Interviewer: The target is a gene transfer agent family protein from Sphingomonadaceae, with this sequence: MHTNPHQSRSAVLENVFVHDGYFRLALRIGELITLQEKTGVGPYVLANRIVHGEWRVTDITETVRLALIGGGMGEQQAYDLVTRAITPGNLMTYAGLAGEALFAAIMGVDDEQPEAIDGEGDEDPFPQTPVD

The starting binder is a nanobody of 124 residues: QVQLQESGGGLVQAGGSLRLSCAASGRTSSTPIMGWFRQAPGKEREFVAAVLARYGVTYYADSVKGRFTISRDNAKNTVFLQMNSLKPEDTAVYYCAGSERLGLRDLIENADYWGKGTQVTVSS

Backbone model:
């Protein structure tokens, strides 16, 4: 910020395309604890399991569902959306999104969030990641 | 569309160091994970290192762990591979690669973008 790089750390992904709309994704401590209970592993292990392609289906569906809830969506609404959005044939797309949500929560995101994060086919162009 | 261009290759003596650069242009927001691969003559291309662009999390092949460091300068849209303690067996063409999906398996098995490669030769 001062003479340092202006690094703003956020655990929130804004304007994330999921199925038919744009939503806020965040895994707060409560969601992370629930996810830990549901998957049997800590969040960093889960994130790396996902990155390595060793995920279980519930790793994906629960991460996205809980991230929608942490971003402000009601529990039933999040369940309904995930049930419609994540289906056989698109699991890899949502595995990537789940990984993004987990790493955002664990590591934080710089204040220049990429707008290319989506859970499905992207119909809108996103700004490019800033170059240093 | 993302174009990748490697630089920094060359000839170096064993024990030496080199730094490779990979400049990305085009829709660079399309590569949440990028990495380096290498191919020695008569051998299959192999994974070397990867970095998650926004998070700085890195992954390494066992053969280079502790000697090579991958990093990304997001403002310049450039990925670097610092290679220290080089050995003759590190001699190869090094390729920069990127994947549109955040996943190491996606990068290793189905990278969407590849550079042309840069030669690294380590003499004894």
């Amino acid at each position: 910020m001062h003479t340092n790089p202006h690094q703003s750390r956020s655990a929130v992904l804004e304007n994330v395309f999921v199925h038919d709309g744009y939503f806020r994704l965040a895994l707060r401590i409560g969601e992370l604890i629930t996810l830990q209970e549901k998957t049997g592993v800590g969040p960093y292990v889960l994130a790396n399991r996902i990155v390595h392609g060793e995920w279980r289906v519930t790793d994906i569906t629960e991460t996205v569902r809980l991230a929608l809830i942490g971003g402000g969506m009601g529990e039933q609404q999040a369940y309904d959306l995930v049930t419609r959005a994540i289906t056989p044939g698109n699991l890899m797309t949502y595995a990537g999104l789940a990984g993004e949500a987990l790493f955002a929560a664990i590591m934080g995101v710089d204040d220049e969030q990429p707008e290319a994060i989506d859970g499905e086919g992207d119909e809108d162009p996103f700004p490019q990641t800033p170059v240093d | 569309q993302v174009q990748l261009q490697e630089s920094g290759g060359g000839l170096v003596q064993a024990g030496g160091s080199l730094r490779l650069s990979c400049a990305a242009s085009g829709r660079t927001s399309s590569t949440p994970i990028m990495g380096w691969f290498r191919q020695a003559p008569g051998k299959e291309r192999e994974f070397v290192a990867a970095v998650l662009a926004r998070y700085g999390v890195t992954y390494y092949a066992d053969s280079v762990k502790g000697r090579f460091t991958i990093s990304r300068d997001n403002a310049k849209n450039t990925v670097f591979l610092q290679m220290n303690s080089l050995k003759p067996e590190d001699t190869a063409v090094y390729y920069c690669a990127g994947s549109e999906r955040l996943g190491l398996r996606d990068l290793i098995e189905n990278a969407d973008y590849w550079g042309k490669g840069t030669q690294v030769t380590v003499s004894s």

How does it sit on the target?

Designer: Every structure and outcome here is a model's prediction, unverified by measurement. The nanobody engages mainly through its CDR2 and CDR3 loops, and I number each chain sequentially, without an antibody scheme. In CDR2, R54 forms a salt bridge with target E100. Binder Y55 hydrogen bonds to that glutamate and lies against target F103, A104, M107 and V109. Binder L52 and V57 also meet target F103, while binder Y59 reaches target N48, V51 and H52. In CDR3, L102 rests on target E100, and L104 makes a backbone hydrogen bond with target V51. This design is the reference until a better one replaces it.

Interviewer: How does the design with binder mutations R54->H and V57->Y compare with the reference?

Designer: It is predicted to bind far more weakly, and it has no reliable pose. Histidine is shorter than arginine and mostly uncharged, so it probably gives up the salt bridge to target E100, while tyrosine may crowd target F103, where valine fits. Either mutation could be responsible.

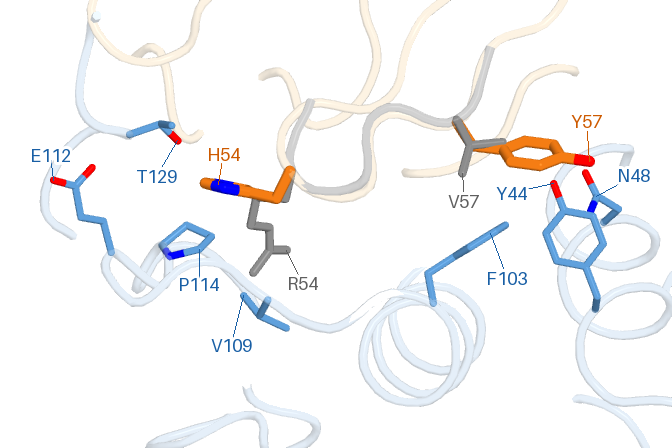
Binder mutations R54->H and V57->Y are laid onto the reference pose near target F103 and V109, with old side chains gray, new ones orange and target residues blue. These views use one predicted model apiece and draw its polar contacts as dashes; the text follows the consensus of the predictions, so the two can differ.

Interviewer: I only have budget for improvements. Does Y59->N with D106->N qualify?

Designer: It doesn't; predicted binding falls steeply. Binder Y59 hydrogen bonds to target N48 and leans on target V51 and H52, whereas binder D106 only grazes target M92. I suspect the lost ring, but the mutations come together and the new contacts are uncertain.

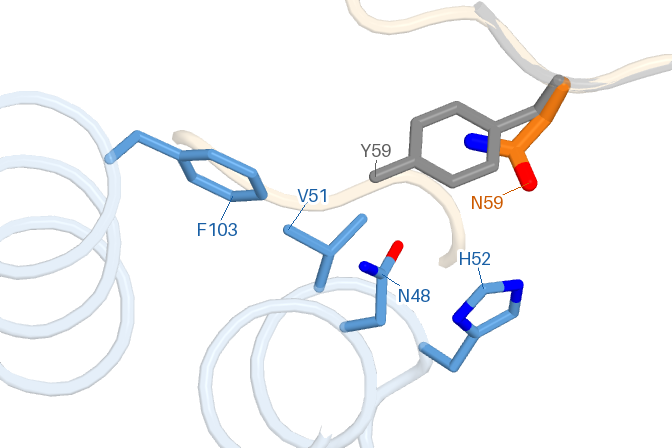
Binder Y59->N is overlaid on the reference pose beside target N48, V51 and H52.

Interviewer: Does S29->D with Y55->F bring stronger binding?

Designer: No, modelled binding roughly matches the reference, which stays. The pose shifts, and position 29 in CDR1 loses its faint contact with target F126 and P127. Binder F55 lacks tyrosine's hydrogen bonds but still lies against target E100, F103, A104 and M107. That suggests the ring matters more than its hydroxyl.

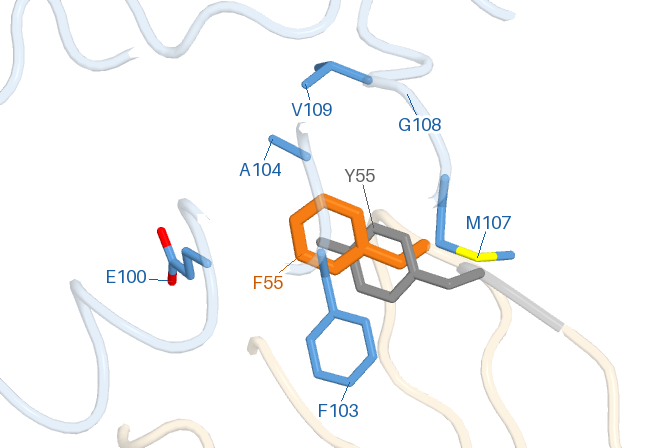
Binder Y55->F is shown among target E100, F103, A104 and M107.

Interviewer: Which direction does binding move with Y55->E?

Designer: Sharply downward in the prediction, with no dependable pose. Glutamate removes the ring from a largely hydrophobic patch and would bring a negative charge near target E100. Both effects plausibly hurt.

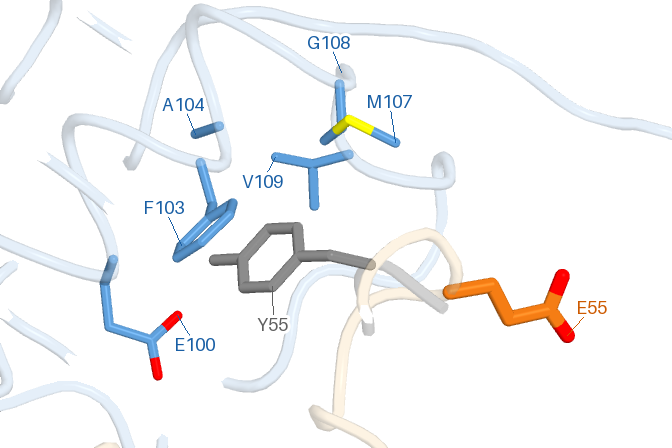
Binder Y55->E is placed on the reference pose near target E100, F103 and M107.

Interviewer: Would you keep R101->S or drop it?

Designer: Drop it; binding is expected to suffer. This CDR3 arginine only brushes target M92 and T93. Serine makes no lasting contact, and the pose moves. Such light contacts hardly explain the loss, so arginine may also help shape the loop.

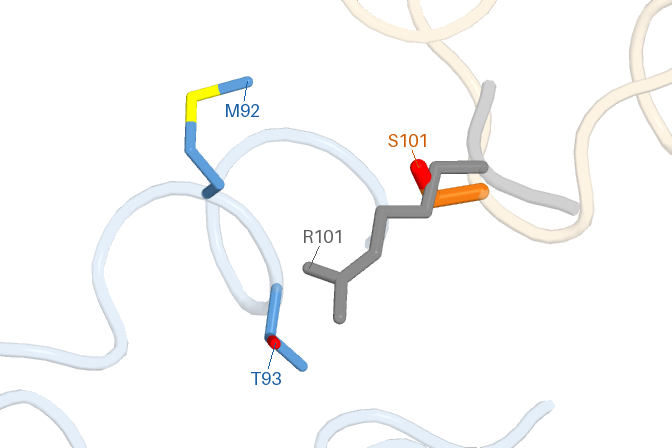
Binder R101->S appears beside target M92 and T93.

Interviewer: How would you rate R101->K?

Designer: Harmful, most likely, going by the model. Lysine keeps the positive charge and even settles against target M92, so the contacts don't explain the decline. With serine also worse, I infer that the position favors something particular to arginine, beyond charge.

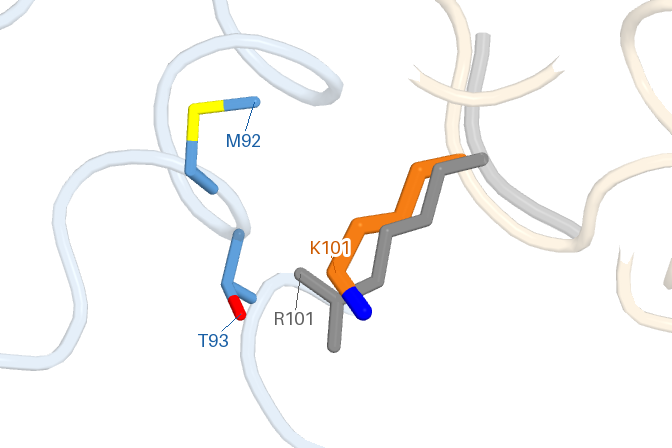
Binder R101->K is drawn with target M92 and T93.

Interviewer: How does Y59->A bind compared with the reference?

Designer: Far more weakly, the model predicts, and no clear pose emerges. Alanine cannot supply the side-chain hydrogen bond to target N48 or cover target V51 and H52 as a ring does. This mutation stands alone, so it supports the suspicion that losing Y59 also harms the earlier pair.

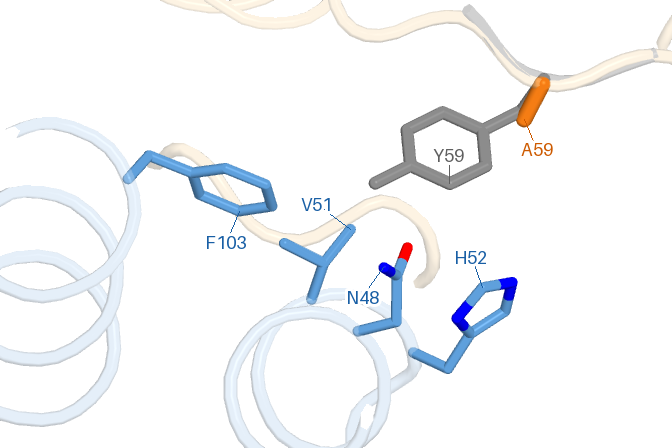
Binder Y59->A is laid onto the reference pose by target N48, V51 and H52.

Interviewer: Does S29->T with R54->F qualify as an improvement?

Designer: It doesn't; computed binding drops a long way, leaving the pose uncertain. Phenylalanine could still offer a hydrophobic surface to target V109, but cannot pair with the charge of target E100. That seems a likelier cause than a mild change at the binder's peripheral position 29, though this design cannot separate them.

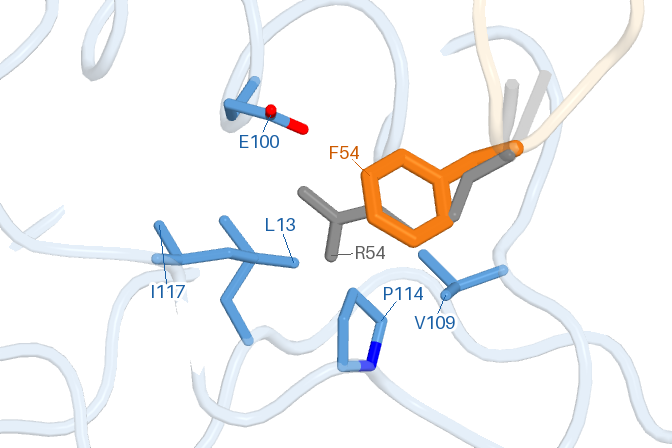
Binder R54->F is superimposed on the reference pose near target L13, E100 and V109.

Interviewer: Does S29->P strengthen binding?

Designer: No, predicted binding is about the same. Proline loses serine's glancing contact with target F126 and P127, and the pose shifts. That contact apparently contributes little.

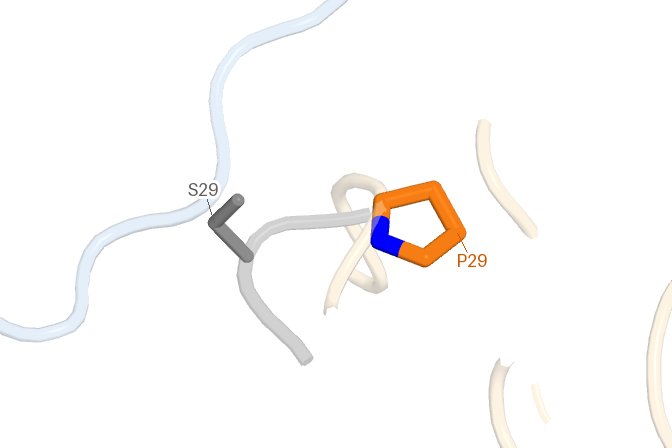
Binder S29->P is shown with the old binder laid onto the new pose and no target residue close enough to draw.

Interviewer: Which way does binding go with G103->A?

Designer: Nowhere; it stays about flat in the model. This CDR3 glycine skims target V51, and alanine, in a shifted pose, also skims target M92. There seems to be room for a small side chain, but a methyl group earns nothing evident.

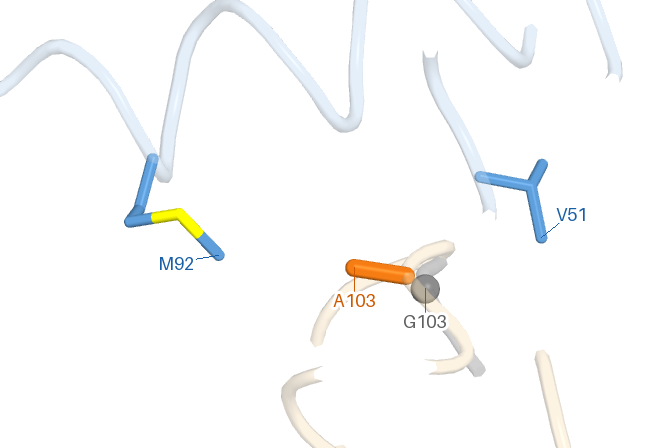
Binder G103->A is shown near target V51 and M92.

Interviewer: Keep or drop R54->Y?

Designer: Drop it; predicted binding suffers badly, and the design has no trustworthy placement. Here the arginine that meets target E100 and V109 is replaced alone. Every design with a ring at this position fares poorly, which suggests a need for arginine's positive charge, its flexible reach, or both.

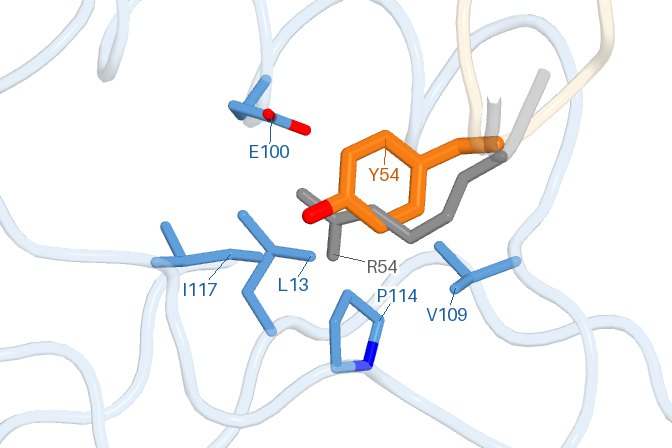
Binder R54->Y is overlaid on the reference pose near target L13, E100 and V109.

Interviewer: What is your rating of R27->K?

Designer: Most likely neutral for predicted binding. Neither side chain at this CDR1 position holds a steady contact with the target, and the charge is conserved. The starting design remains the reference.

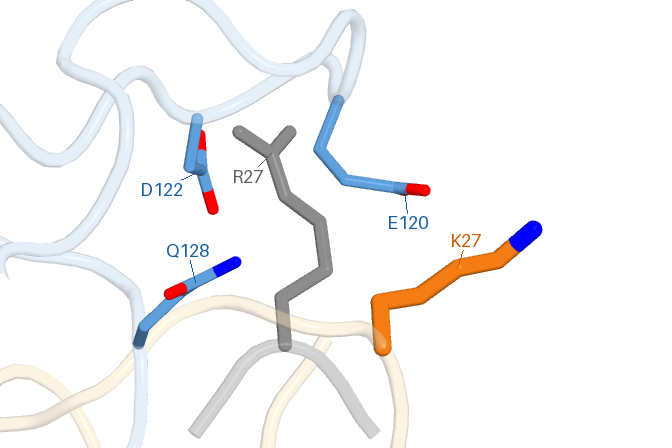
Binder R27->K is drawn with target E120, D122 and Q128.

Interviewer: How does P32->K with A53->L compare?

Designer: It is predicted to bind more tightly, and becomes the reference. In CDR1, proline only grazes target E100, whereas lysine forms a salt bridge with it as the pose shifts. Binder position 53 has no stable target contact as either alanine or leucine. The new charge pair is the tempting explanation, but leucine could act through the shape of CDR2, so neither gets sole credit.

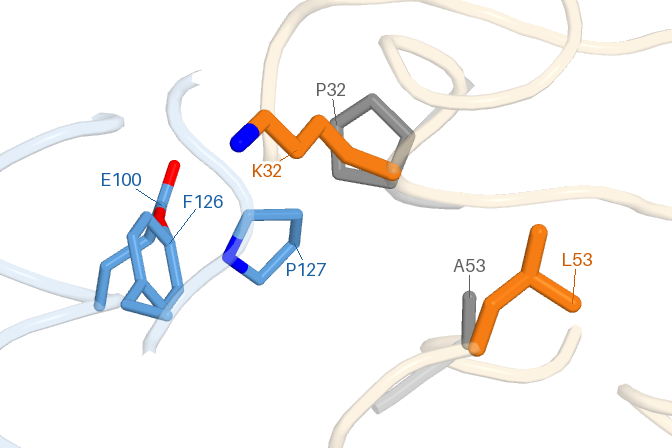
Binder P32->K and A53->L appear with target E100, F126 and P127.

Interviewer: Does G103->S earn a place in my budget?

Designer: It does; modelled binding rises, and serine carries forward into the reference. Like alanine, it only brushes target V51 and M92. But the pose adjusts, and binder Y55 gains packing against target E100, as binder L104 does against target H52. The benefit may therefore be indirect. Alanine's result comes from an earlier reference, so the two are not strictly comparable.

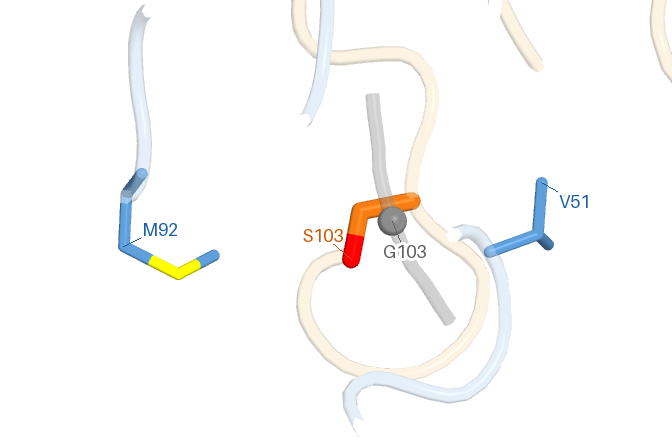
Binder G103->S is shown beside target V51 and M92.

Interviewer: Does L104->P give stronger binding?

Designer: No, binding is predicted to weaken. Proline still rests on target V51 and H52, but it has no amide hydrogen, and the backbone hydrogen bond to V51 disappears. In the shifted pose, binder Y59 loses contact with target V51, and binder R105 loses its backbone bond to V51 and its packing on target G53. Binder L102 and S103 gain contacts with target V51, apparently too little to compensate.

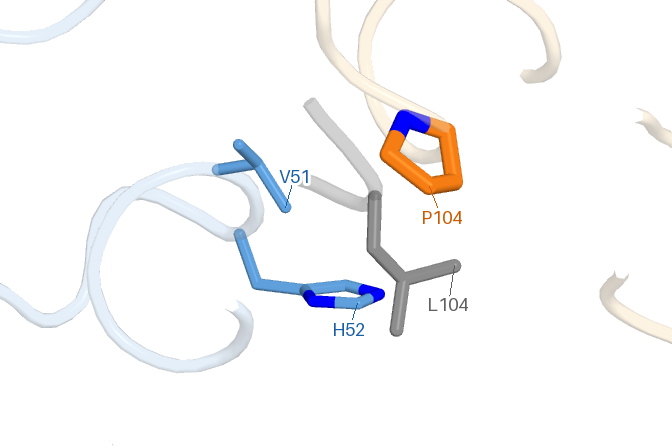
Binder L104->P is drawn against target V51 and H52.

Interviewer: Where does binding move with R105->G?

Designer: Downward, by the prediction. In the reference, binder R105 hydrogen bonds to the backbones of target V51 and G53 and lies against G53. Glycine retains only a faint touch on target V51, and the pose changes. Its flexibility may also loosen this stretch of CDR3.

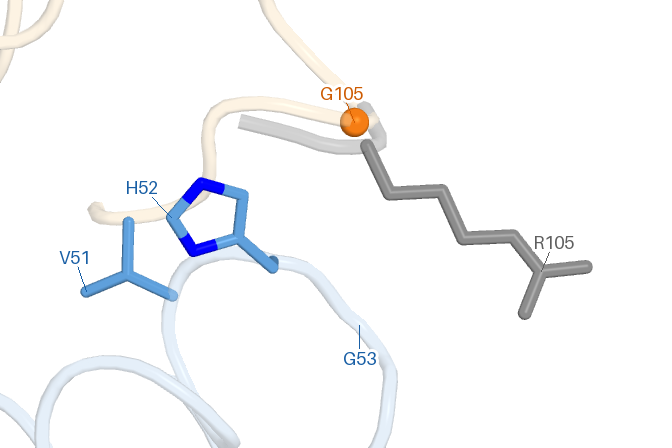
Binder R105->G appears alongside target V51, H52 and G53.

Interviewer: Would you keep Y55->N?

Designer: I would drop it; expected binding is far worse, with no settled pose. Asparagine is small and polar, a poor substitute for a ring against target F103, A104 and M107. Since it is uncharged, repulsion need not be what harms the glutamate design. The tolerance of phenylalanine also points to aromatic packing.

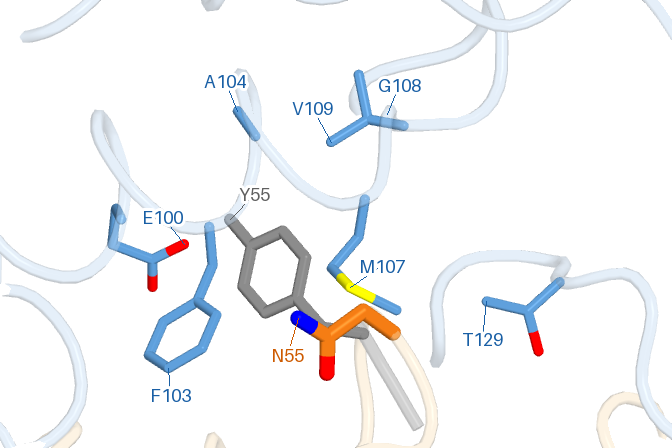
Binder Y55->N is placed on the reference pose among target E100, F103, A104 and M107.

Interviewer: How do you rate L102->F?

Designer: Beneficial, most likely; predicted binding improves, and this becomes the reference. Leucine contacts target G99 and E100, while phenylalanine keeps those and extends to target V51, G96 and F103. The pose shifts, costing binder Y59 its packing on target V51 and binder R105 its backbone bond there. The broad ring probably outweighs those losses by covering the helix surface that the target's glycines leave open.

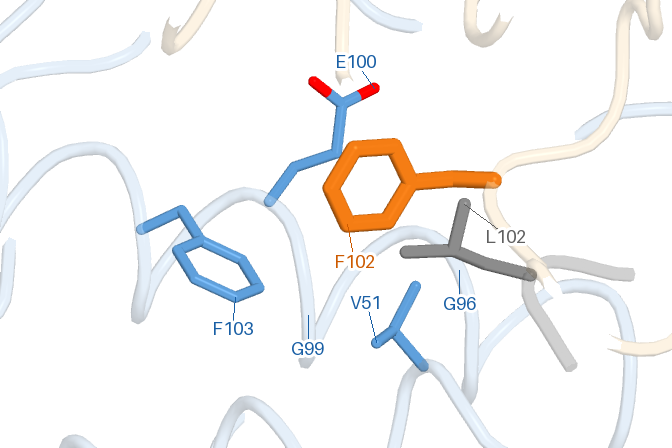
Binder L102->F is shown with target V51, G96, G99, E100 and F103.

Interviewer: Which design is best overall?

Designer: The one carrying P32->K, A53->L, L102->F and G103->S. It is predicted to bind far better than the start, with a confidently modelled interface. Its sequence is: QVQLQESGGGLVQAGGSLRLSCAASGRTSSTKIMGWFRQAPGKEREFVAAVLLRYGVTYYADSVKGRFTISRDNAKNTVFLQMNSLKPEDTAVYYCAGSERFSLRDLIENADYWGKGTQVTVSS

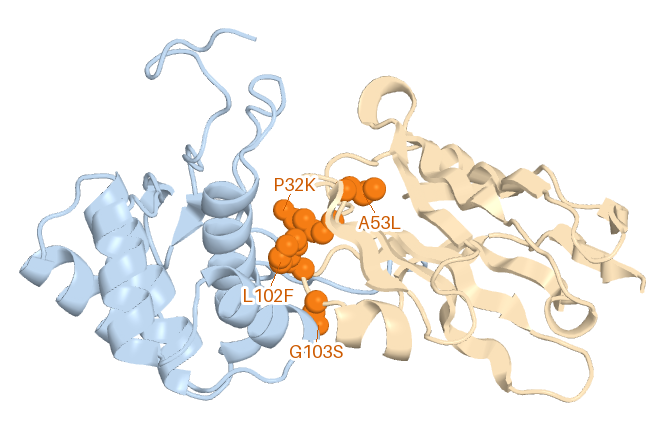
The whole final complex has the target in pale blue and the binder in pale orange, with side chains that differ from the start as orange spheres.

Interviewer: So what does this target want from a binder?

Designer: The predictions favor aromatic and hydrophobic cover along the target helix from G96 to M107, supplied by rings at binder positions 55 and 102, with L52 and V57 alongside. They also favor positive charge near target E100. In the best design, binder K32 holds that salt bridge, while binder R54 rests on target V109 and hydrogen bonds to target Q113.

Around target N48, V51 and H52, they favor tyrosine at binder position 59 and a residue at 104, such as leucine, that can both pack and make a backbone hydrogen bond. Serine suits binder position 103, and the arginines at 101 and 105 are worth retaining, while 27 and 29 appear more tolerant. In the binder, avoid rings at 54, small or acidic replacements for the ring at 55, shortening 59, proline at 104 and glycine at 105.